# Side-chain changes in a minibinder for an archaeal MoaD family protein

Target, a MoaD family protein from Archaea: MIHIQVRVFATLRKYLPAEFTLKIKKGTEIGKLFNLIFNRFPEAKESITSETEKDLYSRYILLKNGRNIVHLEKKKTILEKGDTISIFPPIGGGQLPTVSSF

Starting minibinder: QEFGLNADSEKILYQAGQDYDRAEANKSKLTIKEVERLKTRYTKLIAKNPDISKDTIDAVFSMLMTLLQIAEKAEAQ

The predicted pose of the binder on its target:
């Protein structure tokens, strides 16, 4: 088991703590991250998943240690011991590139 | 260039998160002018710290754009 730090920003702080740690299996892909978050904070799931139920990785910005996962292995990016994962909701007028298009 | 989370990127993310929270807590009084001052401050800070990753910069500005939408709504009331 390894520990990672998760930080959420902006409107996500209405539903989740600003910072928290997750204990995860070594080799876990970031594509599992929202499932792990919702297992720990089940009431946040409904508030974060929209009526569209689109892939959350297409809507949200995820940085692994300051680098957007679209520049890494996307949803297959491996989480490593001591990683800081920062999560930001989309803005209304435009959307940064996402990993959902796989 | 890829980066990892360096000290400058960590500081600017931390500060932007705090600035967002303060503005959100006072959202009924948030003005467009206040958000523009934040944008100017972060633009200058980024210019002085070239090691801040582009992905971090984009995330900071996405939060500022959300604040702008909030301020626009508050001023329209």
């Amino acid at each position: 088991m390894i520990h990672i730090q998760v930080r959420v920003f902006a409107t996500l702080r209405k539903y989740l703590p600003a910072e928290f740690t997750l204990k995860i299996k070594k080799g876990t892909e970031i594509g599992k991250l929202f499932n792990l978050i919702f297992n720990r904070f089940p009431e946040a799931k409904e508030s974060i998943t929209s009526e569209t139920e689109k892939d959350l990785y297409s809507r949200y910005i995820l940085l692994k240690n300051g680098r957007n996962i679209v520049h890494l292995e996307k949803k297959k990016t491996i989480l490593e011991k001591g990683d800081t994962i920062s999560i930001f909701p989309p803005i209304g007028g435009g959307q940064l590139p996402t990993v959902s298009s796989f | 260039q890829e980066f990892g989370l360096n000290a400058d990127s960590e500081k600017i993310l931390y500060q932007a998160g705090q600035d967002y929270d303060r503005a959100e807590a006072n959202k009924s009084k948030l003005t467009i002018k206040e958000v523009e001052r934040l944008k100017t401050r972060y633009t200058k800070l980024i210019a002085k710290n070239p090691d801040i990753s582009k992905d971090t910069i984009d995330a900071v500005f996405s939060m500022l754009m959300t604040l702008l939408q909030i301020a626009e709504k508050a001023e329209a009331q």

All structures and binding effects described here are computed, and none is measured.

## Helices 1 and 3 against the target's strands and loops

Trial 1 makes L13->N/Y20->R/Q69->Y in the starting design. On binder helix 1, L13 rests against target F9 and F88, and Y20 against target A10; on helix 3, Q69 grazes target G92 and G93. The calculation strongly disfavors the set and yields no reliable pose. Putting polar groups on nonpolar contacts is a plausible cause, though no single change can be blamed.

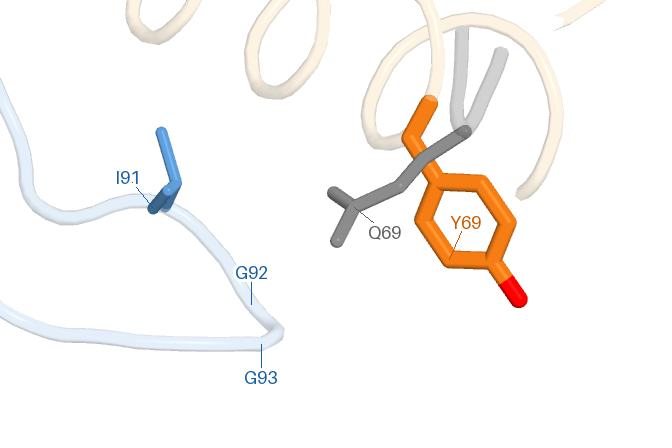
Q69->Y near target I91, G92 and G93, overlaid on the earlier pose, with the old side chain gray, the new one orange and target residues blue. The close-ups each come from a single predicted structure, whose polar contacts are dashed; only those that persist from model to model count as bonds in the text.

Trial 2 tries L5->K/A59->D/M63->V. Binder L5 lies against target N65, sharing a backbone hydrogen bond, while helix 3 residues A59 and M63 touch target F88, with M63 also reaching F9. Predicted binding is greatly reduced, and the binder cannot be placed with confidence. Burying a carboxylate against an aromatic ring is probably costly, and valine has less reach than methionine.

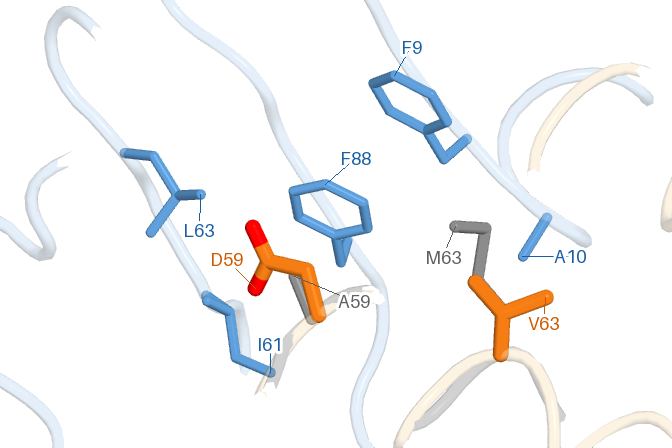
A59->D/M63->V near target F9, L63 and F88, overlaid on the earlier pose.

Trial 3 combines S9->N/E10->N/A59->L. Binder S9 has no lasting contact, E10 forms a salt bridge with target R7, and A59 touches target F88. This variant comes out ahead in the prediction and becomes the incumbent. N9 hydrogen-bonds to the backbone of target N65 and lies against G66. N10 makes a backbone hydrogen bond with target R7, bonds to N65 and touches T84, while L59 fits against target L63, F88 and L96. The pose shifts, bringing binder Y14 to target R7 and E19 but breaking the salt bridge from binder E24 to target K14. The amides seem suited to this polar patch and leucine to the hydrophobic one, although their contributions cannot be separated.

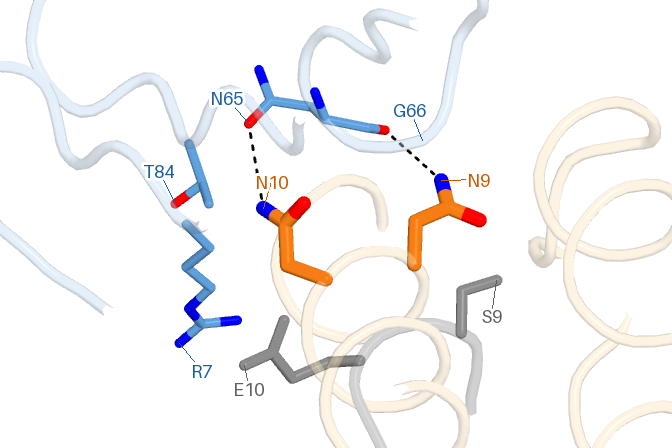
S9->N/E10->N with target R7, N65, G66 and T84.

Trial 4 introduces N6->D/N10->D/K27->R. Binder N6 leans on target N65, N10 holds its new hydrogen bonds, and loop residue K27 makes no persistent contact. The combination falls far behind in the prediction, with no dependable pose. Aspartate resembles asparagine in shape but lacks its side-chain hydrogen-bond donor, which may matter beside target N65.

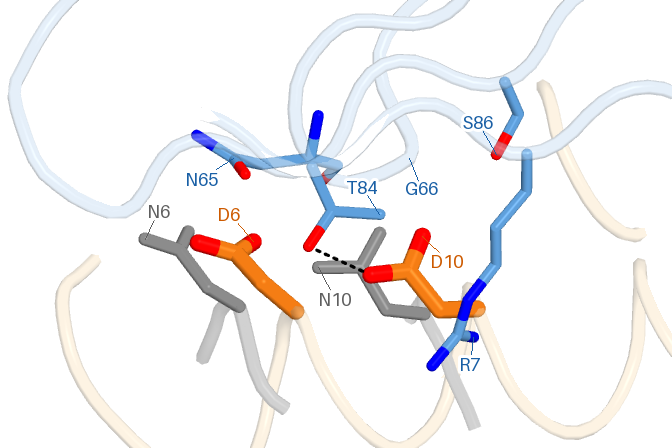
N6->D/N10->D with target R7, N65 and T84.

## Around the start of helix 3 and along helix 1

Trial 5 makes I52->V at a binder loop position with no regular target contact. The change is predicted to stabilize the complex, and V52 joins the incumbent. Valine does not engage the target either, so contacts leave the gain unexplained.

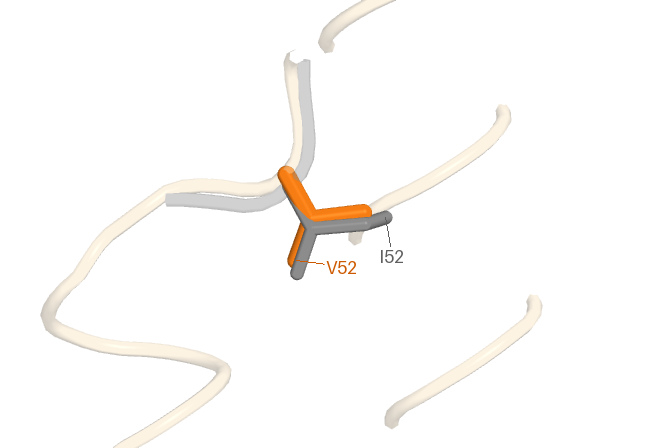
I52->V, with no target residue close enough to be drawn.

Trial 6 tests D55->L on helix 3. Binder D55 nestles against target R67 and N68, hydrogen-bonding to the N68 backbone and to H71. Leucine is strongly disfavored by the calculation, which finds no trustworthy pose. Its side chain cannot accept hydrogen bonds, so it likely leaves these polar groups without a partner.

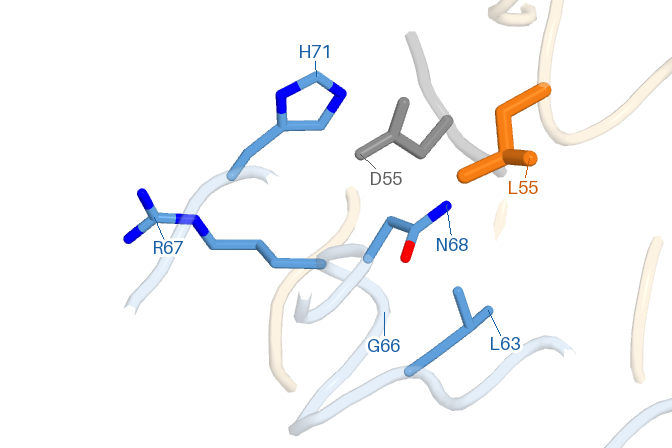
D55->L with target R67, N68 and H71.

Trial 7 applies N10->Y/L13->A/G17->H to helix 1. Binder N10 bonds to target R7 and N65, L13 now covers target L63 and F88, and G17 brushes target F9. The set is predicted to destabilize the complex severely, leaving the pose uncertain. The new rings may crowd the interface, while alanine would remove hydrophobic cover.

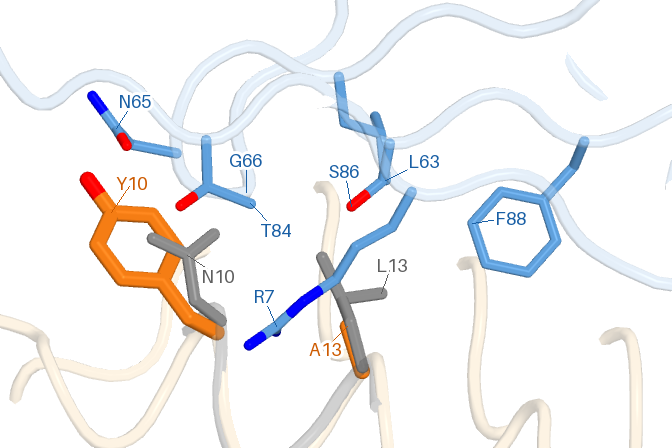
N10->Y/L13->A near target R7, L63, N65 and F88, overlaid on the earlier pose.

Trial 8 makes D21->W. Binder D21 hydrogen-bonds to the backbone of target A10 and forms a salt bridge with target R13. Predicted binding drops sharply. W21 only skims target T11, and the pose shifts: despite some new contacts, binder N10 loses its bond to target N65, and Y14 its hold on target R7 and E19. The indole is probably too large for a site where a short side chain reaches the backbone.

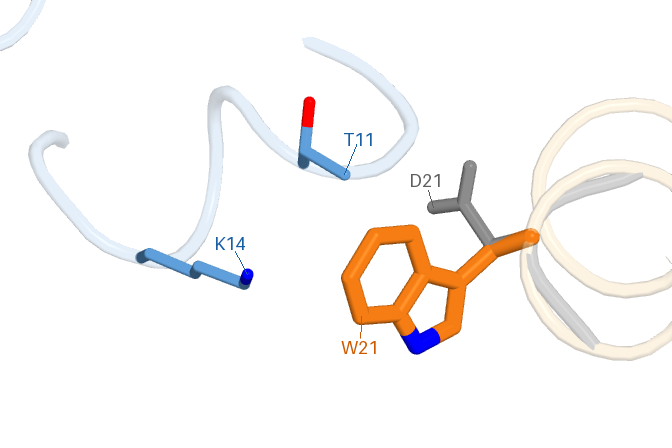
D21->W near target T11 and K14, with the old binder overlaid on the new pose.

Trial 9 tries E2->N near the binder's amino terminus, where E2 has no consistent partner in the incumbent. Predicted binding is essentially unchanged, and E2 stays. N2 also remains free of the target, suggesting that this charge matters little.

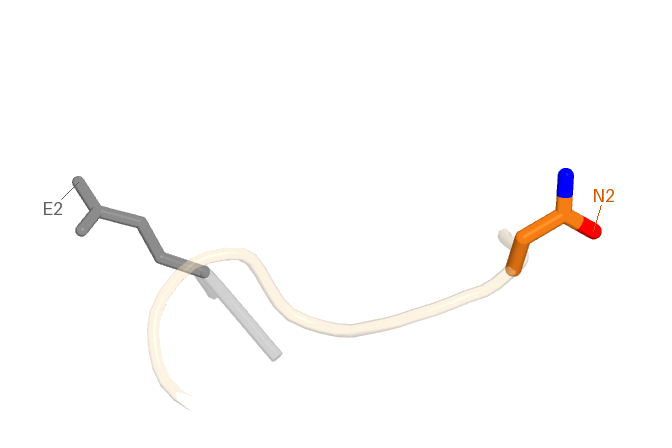
E2->N, with the old binder overlaid on the new pose and no target residue near enough to draw.

Trial 10 brings together Q18->D/D55->Q/T66->I. Binder Q18 hydrogen-bonds to target R13, D55 to target N68 and H71, and T66 to the backbone of target G92. The variant comes out far behind in the prediction. The binder adopts a different pose, with D18 scarcely reaching target F9, Q55 against I61 and I66 against I91. Losing the original hydrogen bonds may be what displaces it.

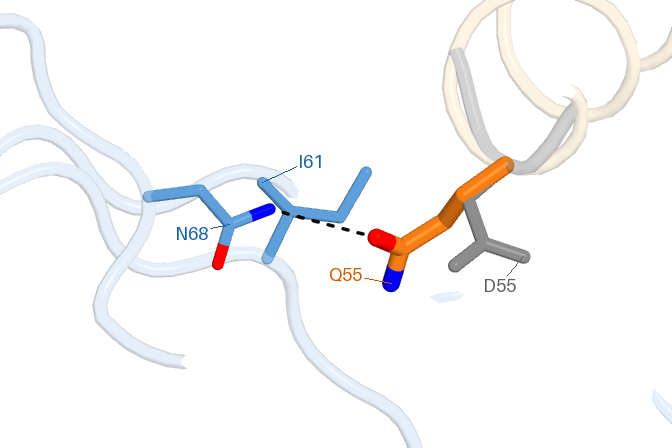
D55->Q near target I61 and N68, with the old binder overlaid on the new pose.

Trial 11 makes D55->S alone, at the binder residue facing target R67, N68 and H71. The calculation heavily disfavors serine and settles on no clear pose. Alongside leucine and, less directly, glutamine, this suggests that the site needs aspartate's particular reach and charge, and that polarity alone is insufficient.

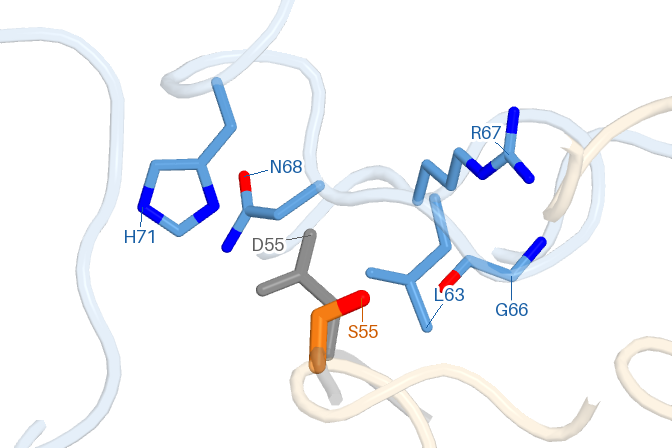
D55->S near target R67, N68 and H71, overlaid on the earlier pose.

## The length of helix 1 and its neighboring helices

Trial 12 tests L5->Y, where binder L5 now only grazes target R67. Predicted binding is much reduced. Y5 finds no lasting partner, and hydrogen bonds vanish between binder N9 and target N65 and between binder Y14 and target E19. The ring may disturb how helix 1 sits, but its own contacts do not show how.

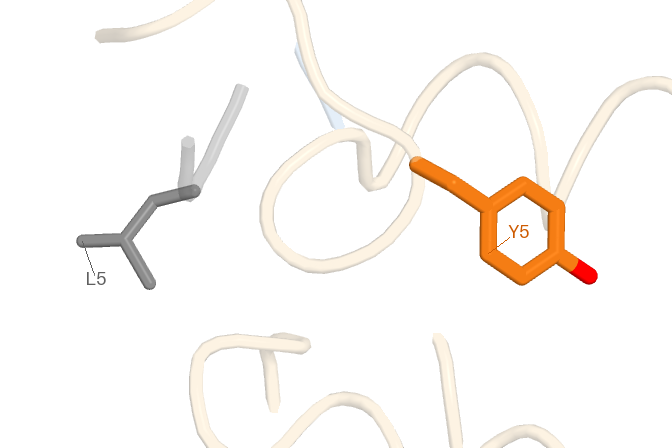
L5->Y, with the old binder overlaid on the new pose and no target residue within drawing range.

Trial 13 makes Y14->D/L59->Y/M63->W. Binder Y14 lies along target R7 and bonds to E19; L59 touches target L63, F88 and L96; and M63 touches target F88 and I91. These changes are predicted to destabilize the complex greatly, and no convincing pose emerges. The larger aromatics may overfill the hydrophobic patch, and D14 could repel target E19.

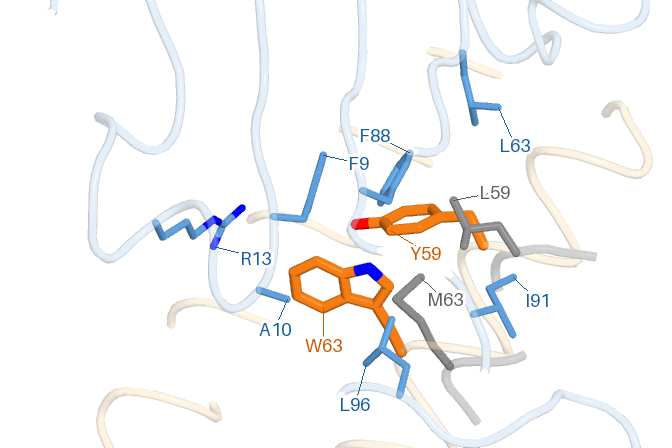
L59->Y/M63->W with target L63, F88, I91 and L96.

Trial 14 tries D21->T, at the binder residue that bonds to the target's A10 backbone and pairs with R13. Threonine is strongly favored by the calculation and enters the incumbent. T21 keeps the backbone hydrogen bond and fits against A10 and R13 without the salt bridge. Binder Y14 gains contact with target F9, and Y20 with target A10 and I91. Unlike tryptophan, threonine is compact and carries a hydroxyl, which probably allows closer packing while preserving the bond.

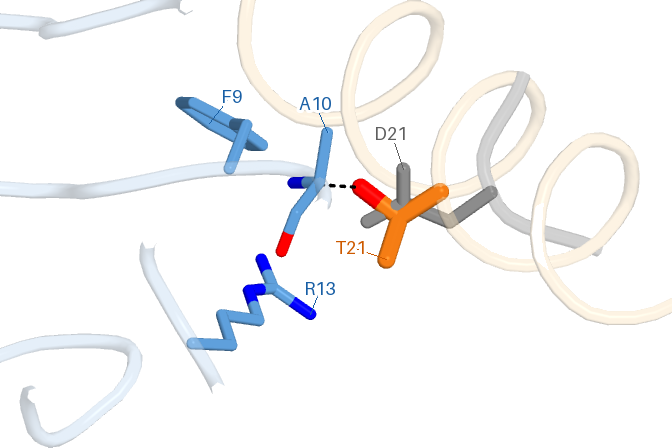
D21->T with target F9, A10 and R13.

Trial 15 introduces G17->D, where binder G17 lightly touches target F9 and F88. The prediction puts it far behind the incumbent. D17 contacts target F9, bonds to the A10 backbone and forms a salt bridge with R13, but binder N9 and N10 lose their hydrogen bonds to target N65, and N10 its bond to R7. A side chain here seems to pull helix 1 out of register, costing more than it gains.

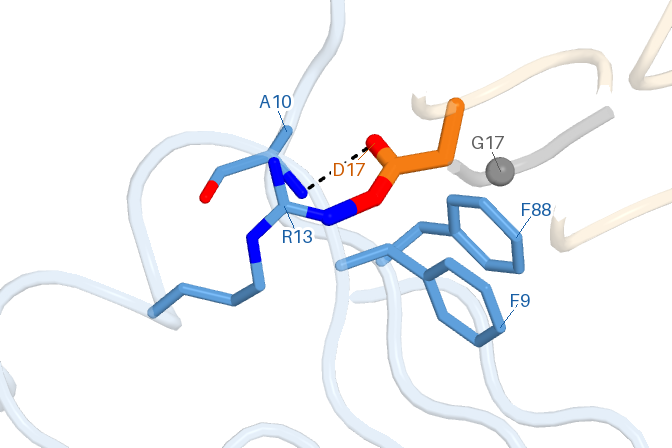
G17->D with target F9, A10, R13 and F88.

Trial 16 combines N6->H/L13->Q/K39->Y. Binder N6 touches target N65, L13 meets target L63, and K39 on helix 2 rests against target F102. Predicted binding is greatly reduced, without a credible pose. Glutamine may suit the hydrophobic patch poorly, but position 13 is never changed alone, so its role remains an inference.

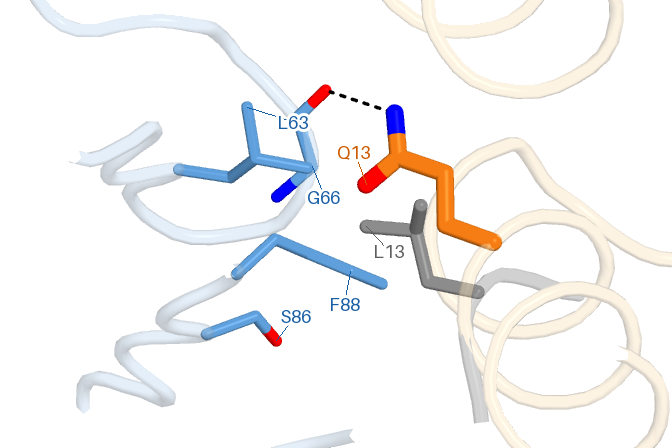
L13->Q with target L63, S86 and F88.

Trial 17 makes E24->D, where binder E24 brushes target A10 and T11. The two designs are about level in the prediction, so E24 is retained. D24 makes the same glancing contacts, suggesting that side-chain length matters little here.

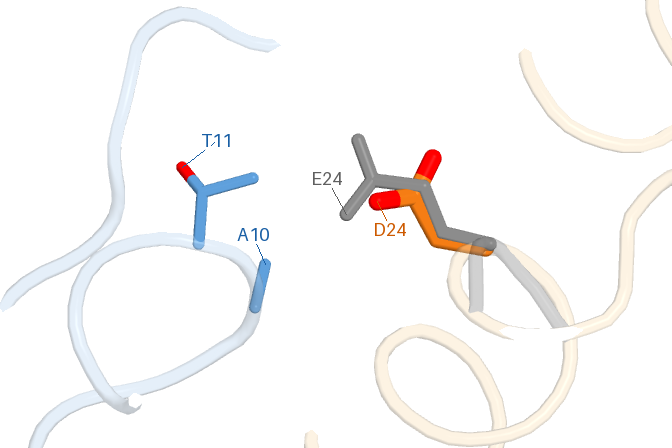
E24->D with target A10 and T11.

## The whole interface

The best design is the incumbent from trial 14. It carries S9->N/E10->N/T21 in place of D21/I52->V/A59->L, with a confidently modelled interface and predicted binding far better than at the start.

Final minibinder: QEFGLNADNNKILYQAGQDYTRAEANKSKLTIKEVERLKTRYTKLIAKNPDVSKDTIDLVFSMLMTLLQIAEKAEAQ

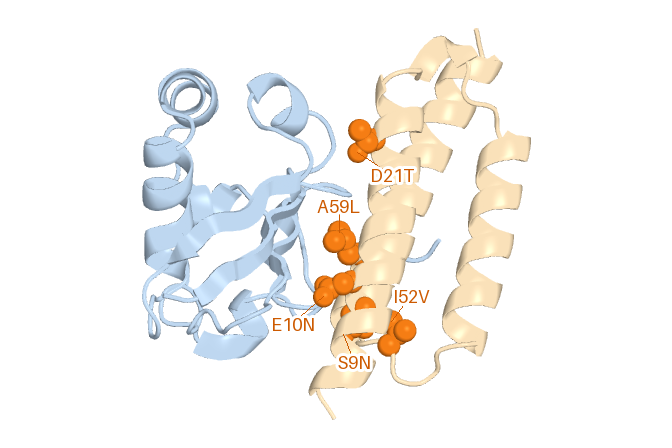
The final complex, with the target pale blue, the binder pale orange and side chains that differ from the start as orange spheres.

The predictions favor a hydrophobic center in which binder L13, L59 and M63 cover target I61, L63, F88 and I91 with medium-sized nonpolar side chains. Variants that include polar or large aromatic replacements there are disfavored, although each carries other changes too.

Around that center, the predictions favor closely matched polar groups: binder N9 and N10 near target N65 and R7, Y14 reaching target E19, and aspartate at 55 against target R67, N68 and H71. Position 21 does best with a compact hydrogen-bonding residue, threonine, beside target A10 and R13. Valine is preferred to isoleucine at 52 for reasons the contacts do not reveal, while positions 2 and 24 tolerate conservative changes.

The calculations argue against replacing binder D55, adding a side chain at G17, or placing large rings at 5 or 21. They also favor preserving helix 1's hydrogen bonds to target N65 over gaining a salt bridge at their expense.